# Nanobody swaps against a Lentzea anti-sigma factor antagonist

Target, an anti-sigma factor antagonist from Lentzea: MLTDGQAPFRTACETVGAAVLLHVAGEIDFTTAPDLAERLGEALRSVTPPAPVVADLSGVRFLGAKGIGVLLEHQDLCLRQGSALVVVANTAAVLRPLQALELMSVLGVRSSVMDALAPA

Starting nanobody, numbered sequentially along the chain: QWQLVESGGGLVQAGGSLRLSCTASGFSVSAVPNGWYRQTAGNEREWVALIGPKGTTIYADSVKGRFTISRDNAKNTVYLQMNSLKPEDTAVYYCTAYRTEEEGRPLSYWGQGTPVTVSS

Backbone model:
């Protein structure tokens, strides 16, 4: 069986001060969105409000509908505990679906991790 | 204040159809993204569909081709037309709306839910 040679879905989490930074790479589709949800849930439990949970999607090459749903649900969860979800996105694969649905402000989209971690 | 009221749920045989309605008050459904989620027994919550202010729609893979989200701006109502229903579609269905509050902080609003049971 031939593979397409694309790197698999993977995540890495780190704490930056009171904030939590979750790096995401690969494709966020029906099969990987549950893994993303689990990792965001862990980040939510680790963050110190009002600092953000930052989902860095700069390594993501596909964002499907299930992934968008996961991001929206976790924005709601973060806001309930006095934090916020901030999404880092700078590729067409992530920006196009979010722009088409006008979700850029709802998901706090920033172009870089530096901007996402900047004081409000 | 922003409120969302769902209706149209009920009991239906597999293969049947239902149309859910979500009437908004306090805002215009055409001004913000709106969506539908469903929750099965326990604590599982699943995104179903979203409609953006410009009318762009997106669907979860599990409902694509069977469900249609739409809205009627004159009635300030969002709809979910559910066709070819399966027992797996049994859930409480919630409509949602998303806004950005002062200082760019996002908020989500949810209705109380309307139960749908699909019998085999």
């Amino acid at each position: 069986m031939l593979t397409d040679g694309q790197a698999p879905f993977r995540t890495a989490c780190e704490t930056v001060g009171a904030a939590v930074l979750l790096h995401v790479a690969g494709e966020i589709d029906f099969t990987t969105a549950p893994d993303l949800a689990e990792r965001l849930g862990e980040a939510l439990r680790s963050v110190t409000p009002p600092a953000p949970v930052v989902a860095d999607l700069s390594g993501v090459r596909f964002l499907g509908a299930k992934g968008i749903g996961v991001l929206l649900e976790h924005q709601d969860l973060c806001l309930r505990q006095g934090s916020a979800l901030v999404v880092v996105a700078n590729t067409a694969a992530v920006l196009r679906p979010l722009q088409a649905l006008e979700l850029m402000s709802v998901l706090g989209v920033r172009s870089s991790v530096m901007d996402a971690l900047a004081p409000a | 204040q922003w409120q969302l009221v769902e209706s149209g749920g009920g009991l239906v045989q597999a293969g049947g159809s239902l149309r859910l309605s979500c009437t908004a008050s306090g805002f215009s459904v055409s001004a913000v993204p709106n969506g539908w989620y469903r929750q099965t027994a326990g604590n599982e919550r699943e995104w179903v569909a979203l409609i953006g202010p410009k009318g762009t729609t997106i669907y979860a893979d599990s409902v694509k081709g069977r469900f249609t989200i739409s809205r009627d701006n004159a009635k300030n109502t969002v709809y979910l037309q559910m066709n070819s229903l399966k027992p797996e579609d049994t859930a409480v269905y919630y409509c949602t709306a998303y806004r950005t509050e002062e200082e760019g902080r996002p908020l989500s609003y949810w209705g109380q839910g309307t139960p749908v049971t699909v019998s085999s």

All structures and outcomes here were predicted by computation, and none was measured in the laboratory.

## Mutant 1

The binder received Ile58→Val/Arg105→Pro/Ser108→Gly. In CDR2, Ile58 had rested against target Ala65, Ile68 and Leu101. In CDR3, Arg105 had touched target Leu79 and hydrogen-bonded to the Ser83 backbone, while Ser108 had hydrogen-bonded to target Asp76.

The predicted effect on binding was strongly negative, and the starting design remained the running best. No reliable pose emerged. A shorter hydrophobic side chain and the removal of hydrogen-bonding groups may both have contributed.

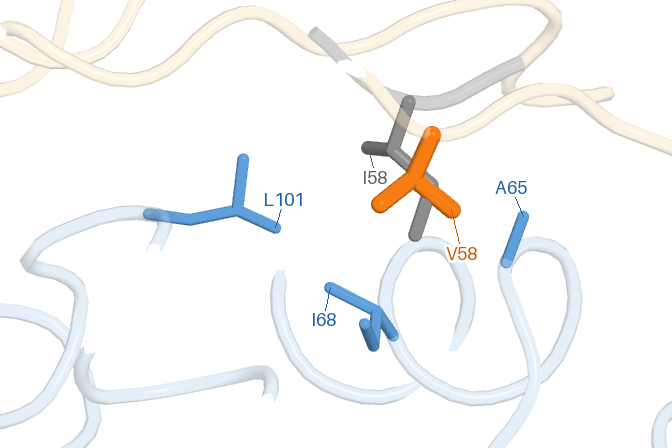
Ile58→Val beside target Ala65, Ile68 and Leu101, with the old side chain gray, the new one orange and target residues blue. In every panel, a dashed line is a polar contact in that particular model; the text follows the consensus of the predictions, so the two can differ.

## Mutant 2

Pro53→Lys/Thr56→Tyr/Tyr98→Val altered CDR2 and CDR3. Binder Pro53 had touched target Glu102, Thr56 had met target Ala100 and Leu101, and Tyr98 had covered target Leu72 and Val106.

For binding to the target, these swaps were predicted to be highly detrimental. The binder could not be placed with confidence. Valine may have been too short to replace the aromatic ring, though the CDR2 swaps could also have been responsible.

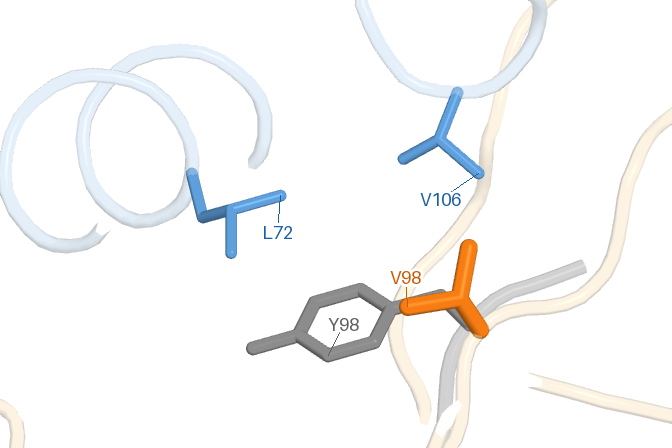
Tyr98→Val laid onto the earlier design's pose, with target Leu72 and Val106.

## Mutant 3

The swaps were Pro33→Ile/Ile58→Leu/Ser108→Gly. Pro33 in CDR1 had lain against target Leu103, binder Ile58 against target Ala65, Ile68 and Leu101, and binder Ser108 had bonded to target Asp76.

With these swaps engineered in, the target was expected to find the binder a much looser partner. No dependable geometry was obtained. Ser108→Gly was shared with mutant 1, making it a suspect, but it was never tried alone.

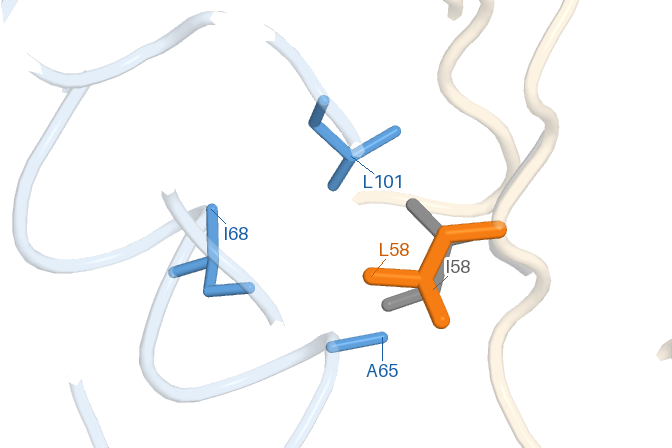
Ile58→Leu with target Ala65, Ile68 and Leu101.

## Mutant 4

This mutant carried Lys54→Ser/Arg105→Pro/Leu107→Lys. Lys54 in CDR2 had formed a salt bridge with target Glu102. In CDR3, Arg105 had contacted target Leu79 and Ser83, and Leu107 had only grazed that leucine.

The combination tended to improve modelled binding, and all three swaps were carried into the new running best. Ser54 replaced the salt bridge with hydrogen bonds to target Glu102, one involving backbone. Pro105 still touched target Leu79, Lys107 made no lasting contact, and framework Trp47 gained target Glu73. Proline may have stiffened CDR3 usefully, but its share could not be separated from the others.

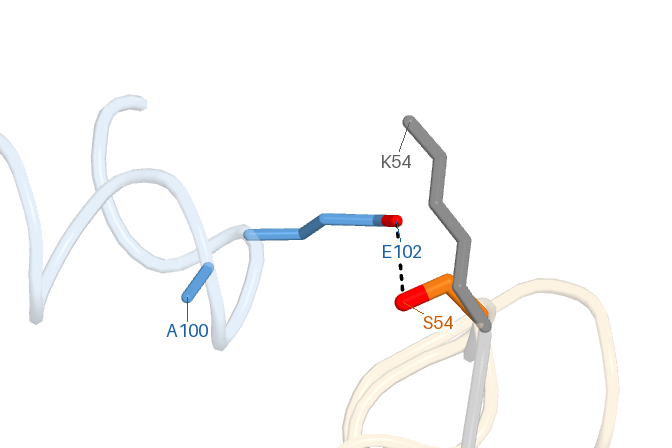
Lys54→Ser with target Ala100 and Glu102.

## Mutant 5

Ile58→Leu/Glu103→Gly/Ser108→Phe was added to mutant 4. There, binder Ile58 had touched target Ala65 and Leu101, Glu103 in CDR3 had no stable partner, and Ser108 had merely brushed target Asp76.

This variant bound the target far better, according to the prediction, and became the running best. Leu58 reached target Ile68 as well as Ala65 and Leu101. Phe108 spread across target Gln75, Asp76, Leu79 and Val106, while binder Gly103 stayed unengaged and Pro105 lost its packing with target Leu79. The ring plausibly filled space between the target's helix and loop that serine had left open, although Leu58 may also have helped. Its presence here showed that leucine was not in itself a barrier in mutant 3.

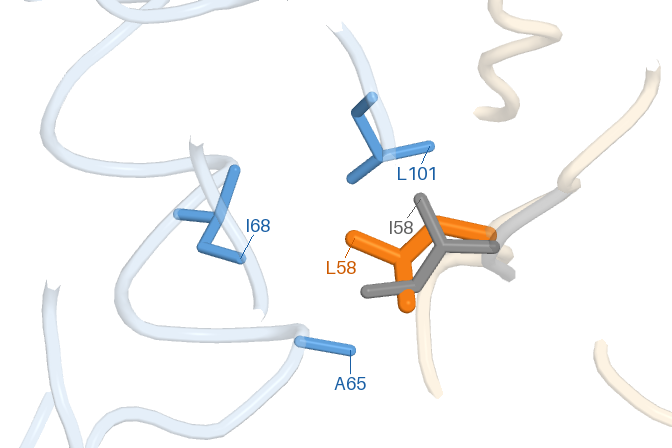
Ile58→Leu alongside target Ala65, Ile68 and Leu101.

## Mutant 6

Pro33→Tyr/Tyr98→Leu/Thr100→Phe was made on mutant 5. Binder Pro33 had contacted target Leu103, Tyr98 had covered target Leu72 and Val106, and Thr100 in CDR3 had met target Ser105 and Val106.

Introduced into the binder, these swaps gave a predicted affinity that was severely compromised. The pose was unresolved. The new rings may have crowded sites that had held compact residues, while leucine may have covered less surface than Tyr98.

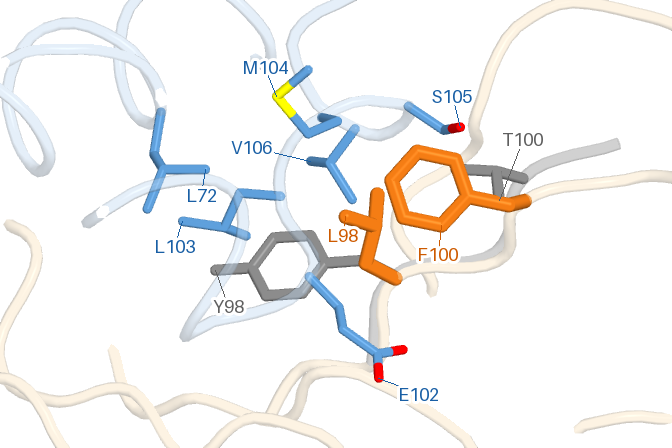
Thr100→Phe/Tyr98→Leu laid onto the earlier design's pose, with target residues including Leu72, Leu103, Ser105 and Val106.

## Mutant 7

The binder took Ser54→Arg/Thr56→Ser/Pro106→Ala. In the running best, Ser54 had only skimmed target Ala100, Thr56 had rested on target Ala100 and Leu101, and Pro106 in CDR3 on target Gln75, Leu79 and Val106.

The computed effect on binding was negative. Arg54 restored a salt bridge to target Glu102, but Ser56 traded packing for a hydrogen bond to the target's Ala100 backbone, and Ala106 kept only target Val106. The added charge pair apparently did not repay the lost nonpolar contact.

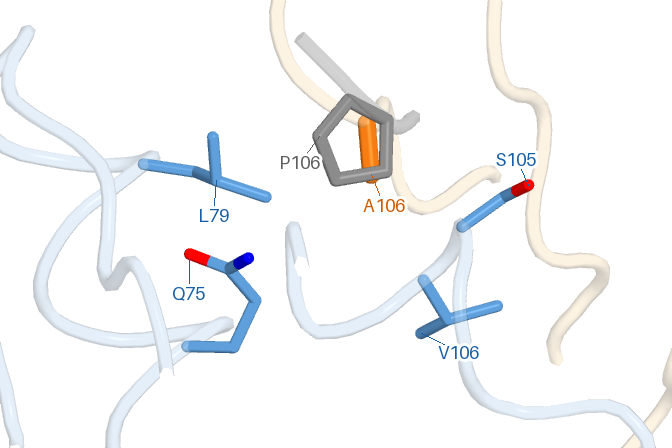
Pro106→Ala with target Gln75, Leu79, Ser105 and Val106.

## Mutant 8

Tyr59→Phe/Tyr98→His/Phe108→Ile changed three binder aromatics. Tyr59 in CDR2 had grazed target Ala65, Tyr98 had covered target Leu72 and Val106, and Phe108 had spanned target Gln75, Asp76, Leu79 and Val106.

For modelled binding, the set was very detrimental. Phe59 remained marginal, His98 lost target Leu72, and Ile108 retained only target Asp76 and Leu79. Binder Pro106 also came away from target Gln75 and Leu79, suggesting that the larger rings had helped seat CDR3 as a whole.

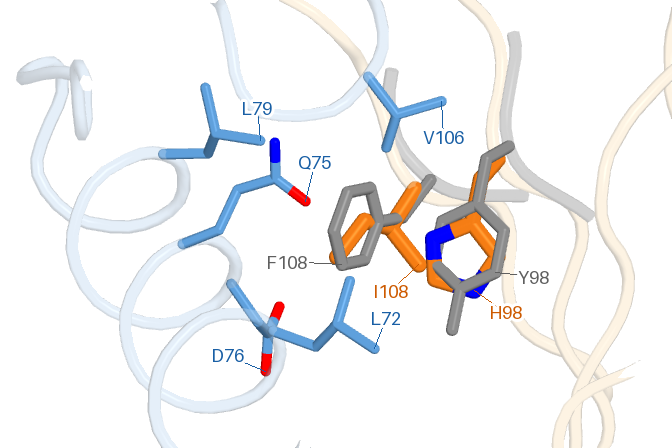
Phe108→Ile/Tyr98→His with target Leu72, Gln75, Asp76, Leu79 and Val106.

## Mutant 9

The swaps were Thr56→Ser/Tyr59→Ile/Phe108→Leu. Binder Thr56 had touched target Ala100 and Leu101, Tyr59 had scarcely reached target Ala65, and Phe108 had bridged the target's Gln75, Asp76 and Leu79 to Val106.

Once these were built in, the target was predicted to find the binder a looser partner. Leu108 held only target Asp76, and binder Pro106 lost target Leu79. Ser56 again exchanged packing for a backbone hydrogen bond. Binder Trp47 gained target Leu72 and Ser54 bonded to target Glu102, seemingly without compensating. Hydrophobicity alone appeared insufficient at binder position 108, where a broad ring covered more.

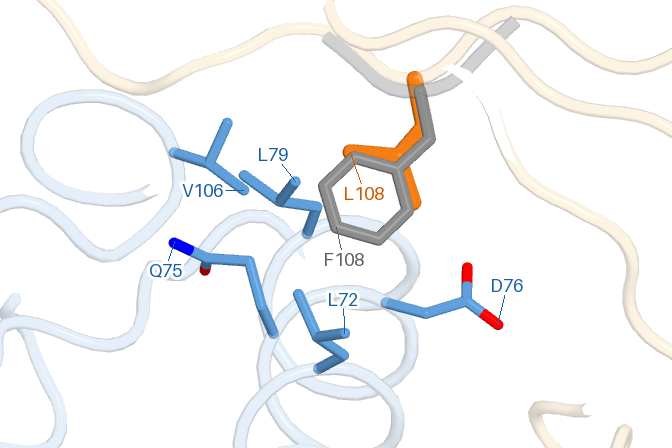
Phe108→Leu with target Leu72, Gln75, Asp76, Leu79 and Val106.

## Mutant 10

Ser28→Thr/Gly103→Arg/Phe108→Gly involved CDR1 and CDR3. Neither Ser28 nor Gly103 had steadily touched the target, whereas Phe108 had covered target Gln75, Asp76, Leu79 and Val106.

This combination tended to worsen predicted binding sharply, and it yielded no trustworthy pose. Removal of the ring was the simplest explanation, although the other swaps could have altered loop shape.

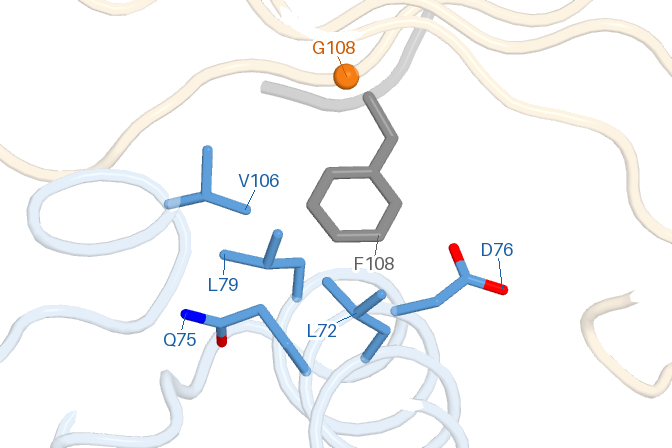
Phe108→Gly laid onto the earlier design's pose, with target Leu72, Gln75, Asp76, Leu79 and Val106.

## Mutant 11

The binder received Gly52→Phe/Pro53→Arg/Phe108→Gly. In CDR2, Gly52 had lightly touched target Leu101 and Pro53 had leaned on target Glu102. Phe108 had occupied the patch around target Leu79.

The variant probably bound far worse, going by the model, and adopted a different pose. Phe52 now lay on target Gln75, Asp76 and Leu79, Arg53 formed a salt bridge with target Glu73, and Gly108 brushed target Leu101. The helical patch seemed to attract an aromatic ring even from another loop, but the rearrangement did not make up for the original fit.

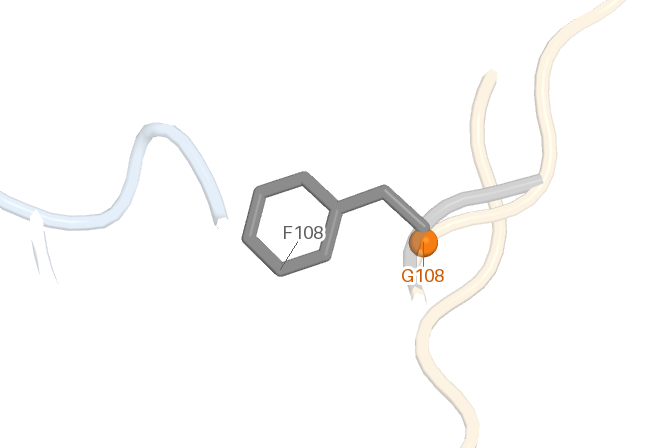
Phe108→Gly with the old binder laid onto the new pose and no target residue near enough to draw.

## Mutant 12

Pro33→Tyr/Gly52→Ile/Tyr98→Leu changed each CDR. Binder Pro33 had met target Leu103, Gly52 had skimmed target Leu101, and Tyr98 had rested on target Leu72 and Val106.

Introduced together, the swaps left the computed affinity greatly compromised. No convincing arrangement was found. Pro33→Tyr/Tyr98→Leu had also appeared in mutant 6, casting suspicion on that pair without distinguishing between its members.

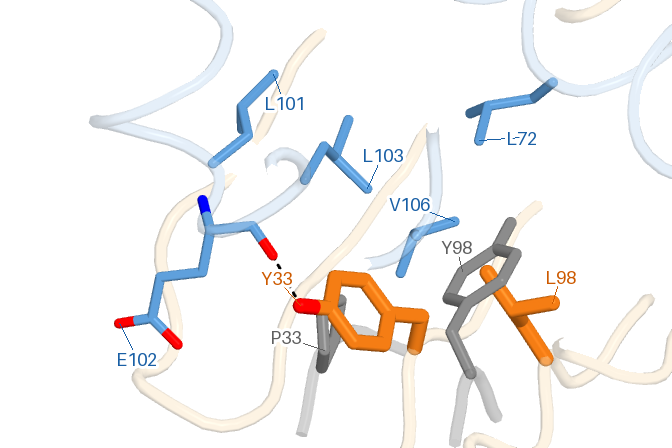
Pro33→Tyr/Tyr98→Leu with target Leu72, Leu101, Glu102, Leu103 and Val106.

## Mutant 13

This mutant carried Pro33→Asp/Gly52→Leu/Phe108→Gly. Binder Pro33 had touched target Leu103, Gly52 had just reached target Leu101, and Phe108 had covered target Leu79 and its neighbours.

The expected effect on binding was strongly negative. The binder's placement was uncertain. Putting a carboxylate beside a target leucine may have added a desolvation cost to the loss of the phenyl ring.

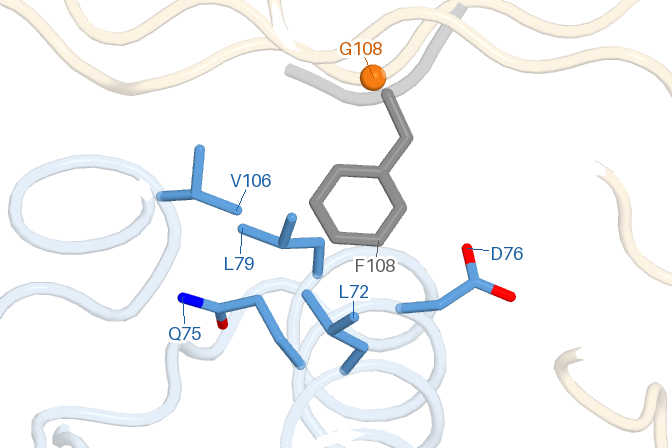
Phe108→Gly on the earlier design's pose, beside target Leu72, Gln75, Asp76, Leu79 and Val106.

## Mutant 14

Gly52→Met/Thr56→Trp/Pro105→Tyr enlarged three binder residues. Thr56 had sat against target Ala100 and Leu101, while Gly52 and Pro105 had made glancing contact with target Leu101 and Leu79, respectively.

For binding to the target, the swaps were computed to be severely detrimental. No pose could be assigned reliably, even with binder Tyr98 and Phe108 intact. CDR2 may have lacked room for methionine and tryptophan, or CDR3 may have missed proline's rigidity.

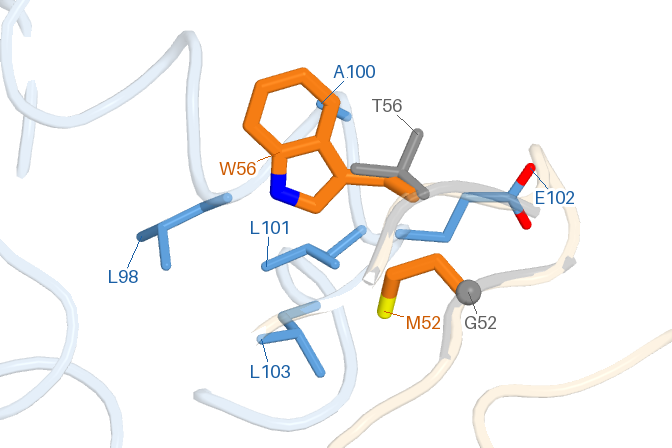
Thr56→Trp/Gly52→Met laid onto the earlier design's pose, with target Leu98, Ala100, Leu101, Glu102 and Leu103.

## Mutant 15

The swaps were Asn34→Met/Pro53→Arg/Phe108→Gly. Asn34 in CDR1 had made no persistent contact, binder Pro53 had touched target Glu102, and Phe108 had covered the patch around target Leu79.

With this set engineered in, the target was expected to find the binder a far looser partner. The pose shifted. Met34 stayed unengaged, Arg53 made a backbone hydrogen bond with target Glu102, and Gly108 hardly reached target Leu79. Binder Pro33 moved from target Leu103 to Val106, Leu50 lost target Leu101, and Glu44 lost target Leu77, while framework Tyr37 gained target Leu72 and Asp76. The ring or Pro53 may have kept the interface in register.

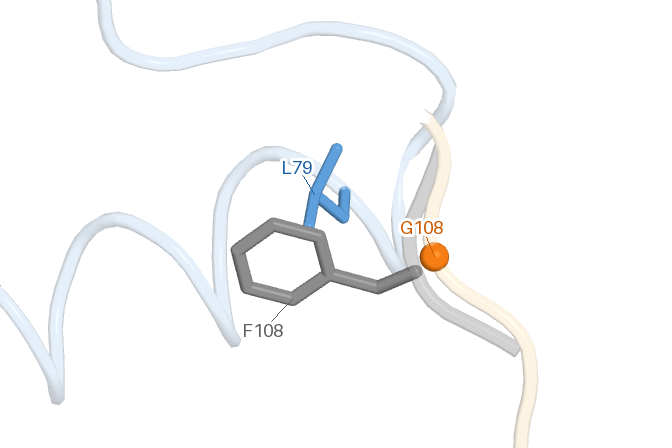
Phe108→Gly near target Leu79, with the old binder laid onto the new pose.

## Mutant 16

The binder took Pro53→Lys/Thr56→Asn/Phe108→Gly. Pro53 had contacted target Glu102, Thr56 had met target Ala100 and Leu101, and Phe108 had spanned target Gln75, Asp76, Leu79 and Val106.

These swaps tended to worsen modelled binding greatly. Lys53 and Asn56 formed hydrogen bonds involving backbone with target Glu102 and Ala100, and Gly108 only grazed target Leu79. Framework Tyr37 and Trp47 gained contacts, but binder Pro33, Leu50 and Tyr98 lost target Leu103, Leu101 and Leu72, respectively. The polar bonds seemed a poor exchange for that packing.

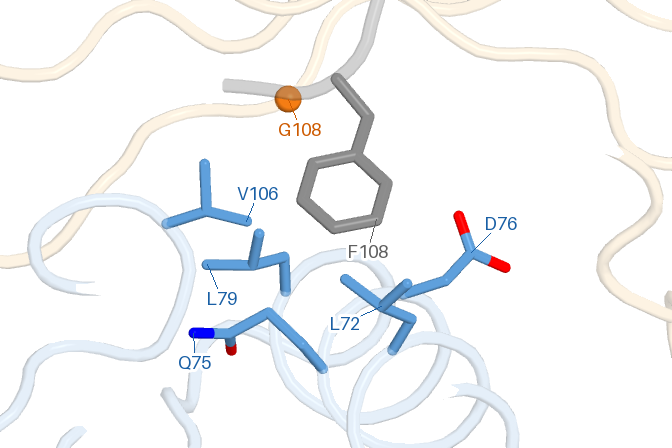
Phe108→Gly with target Leu72, Gln75, Asp76, Leu79 and Val106.

## Mutant 17

Thr56→Val/Pro106→Trp/Phe108→Gln altered CDR2 and CDR3. Thr56 had touched target Ala100 and Leu101. Pro106 and Phe108 had shared target Gln75, Leu79 and Val106, with the phenyl ring also on Asp76.

Introduced into the binder, the swaps gave a heavily compromised predicted affinity. Val56 kept only target Leu101, Trp106 found no stable contact, and Gln108 just brushed target Asp76 and Leu79. Framework Arg45 gained a salt bridge to target Asp76, while framework Asp61 lost target Phe30. Tryptophan probably could not fit proline's place, and flexible, polar glutamine likely made a poor substitute for the ring.

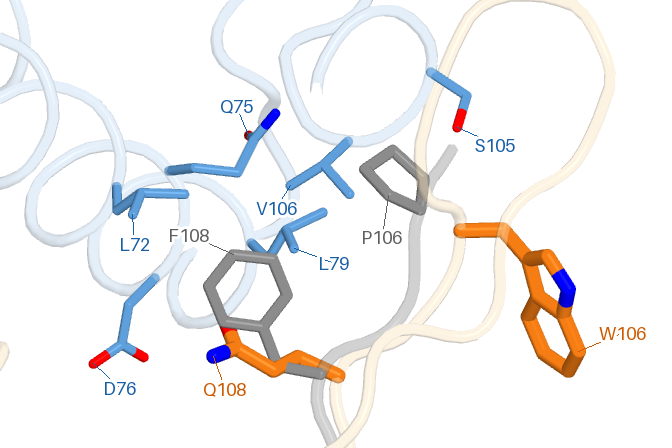
Phe108→Gln/Pro106→Trp with target Leu72, Gln75, Asp76, Leu79, Ser105 and Val106.

## The overall best and the target's preferences

Mutant 5 was the overall best, with a confidently modelled interface and predicted binding far better than the start. It carried Lys54→Ser/Ile58→Leu/Glu103→Gly/Arg105→Pro/Leu107→Lys/Ser108→Phe.

Final sequence: QWQLVESGGGLVQAGGSLRLSCTASGFSVSAVPNGWYRQTAGNEREWVALIGPSGTTLYADSVKGRFTISRDNAKNTVYLQMNSLKPEDTAVYYCTAYRTEEGGPPKFYWGQGTPVTVSS

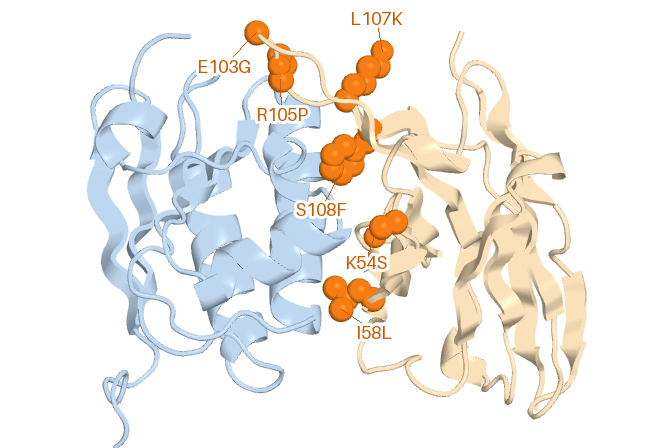
The whole final complex, with the target pale blue, the binder pale orange and side chains that differ from the start as orange spheres.

Because swaps always came in groups, preferences at single positions remained inferences. In CDR3, the predictions favored a broad aromatic Phe108 beside a compact Pro106, together covering target Gln75, Asp76, Leu79 and Val106, with aromatic Tyr98 over target Leu72 and Val106. Around target Ala100 to Leu103, they favored small binder residues at Pro33, Gly52, Pro53 and Thr56, supported by nonpolar Leu50. Aliphatic Leu58 suited target Ala65, Ile68 and Leu101, while framework Trp47 lay along target Ala65, Gly69 and Glu73. Serine sufficed at binder position 54, with no need for a salt bridge.

The predictions disfavored combinations that removed the binder's large rings at 98 or 108, replaced its prolines at 33, 53 or 106, or added bulk at 52, 56 or 100. In the modelled complexes, new hydrogen bonds and salt bridges did not make up for the loss of close nonpolar packing.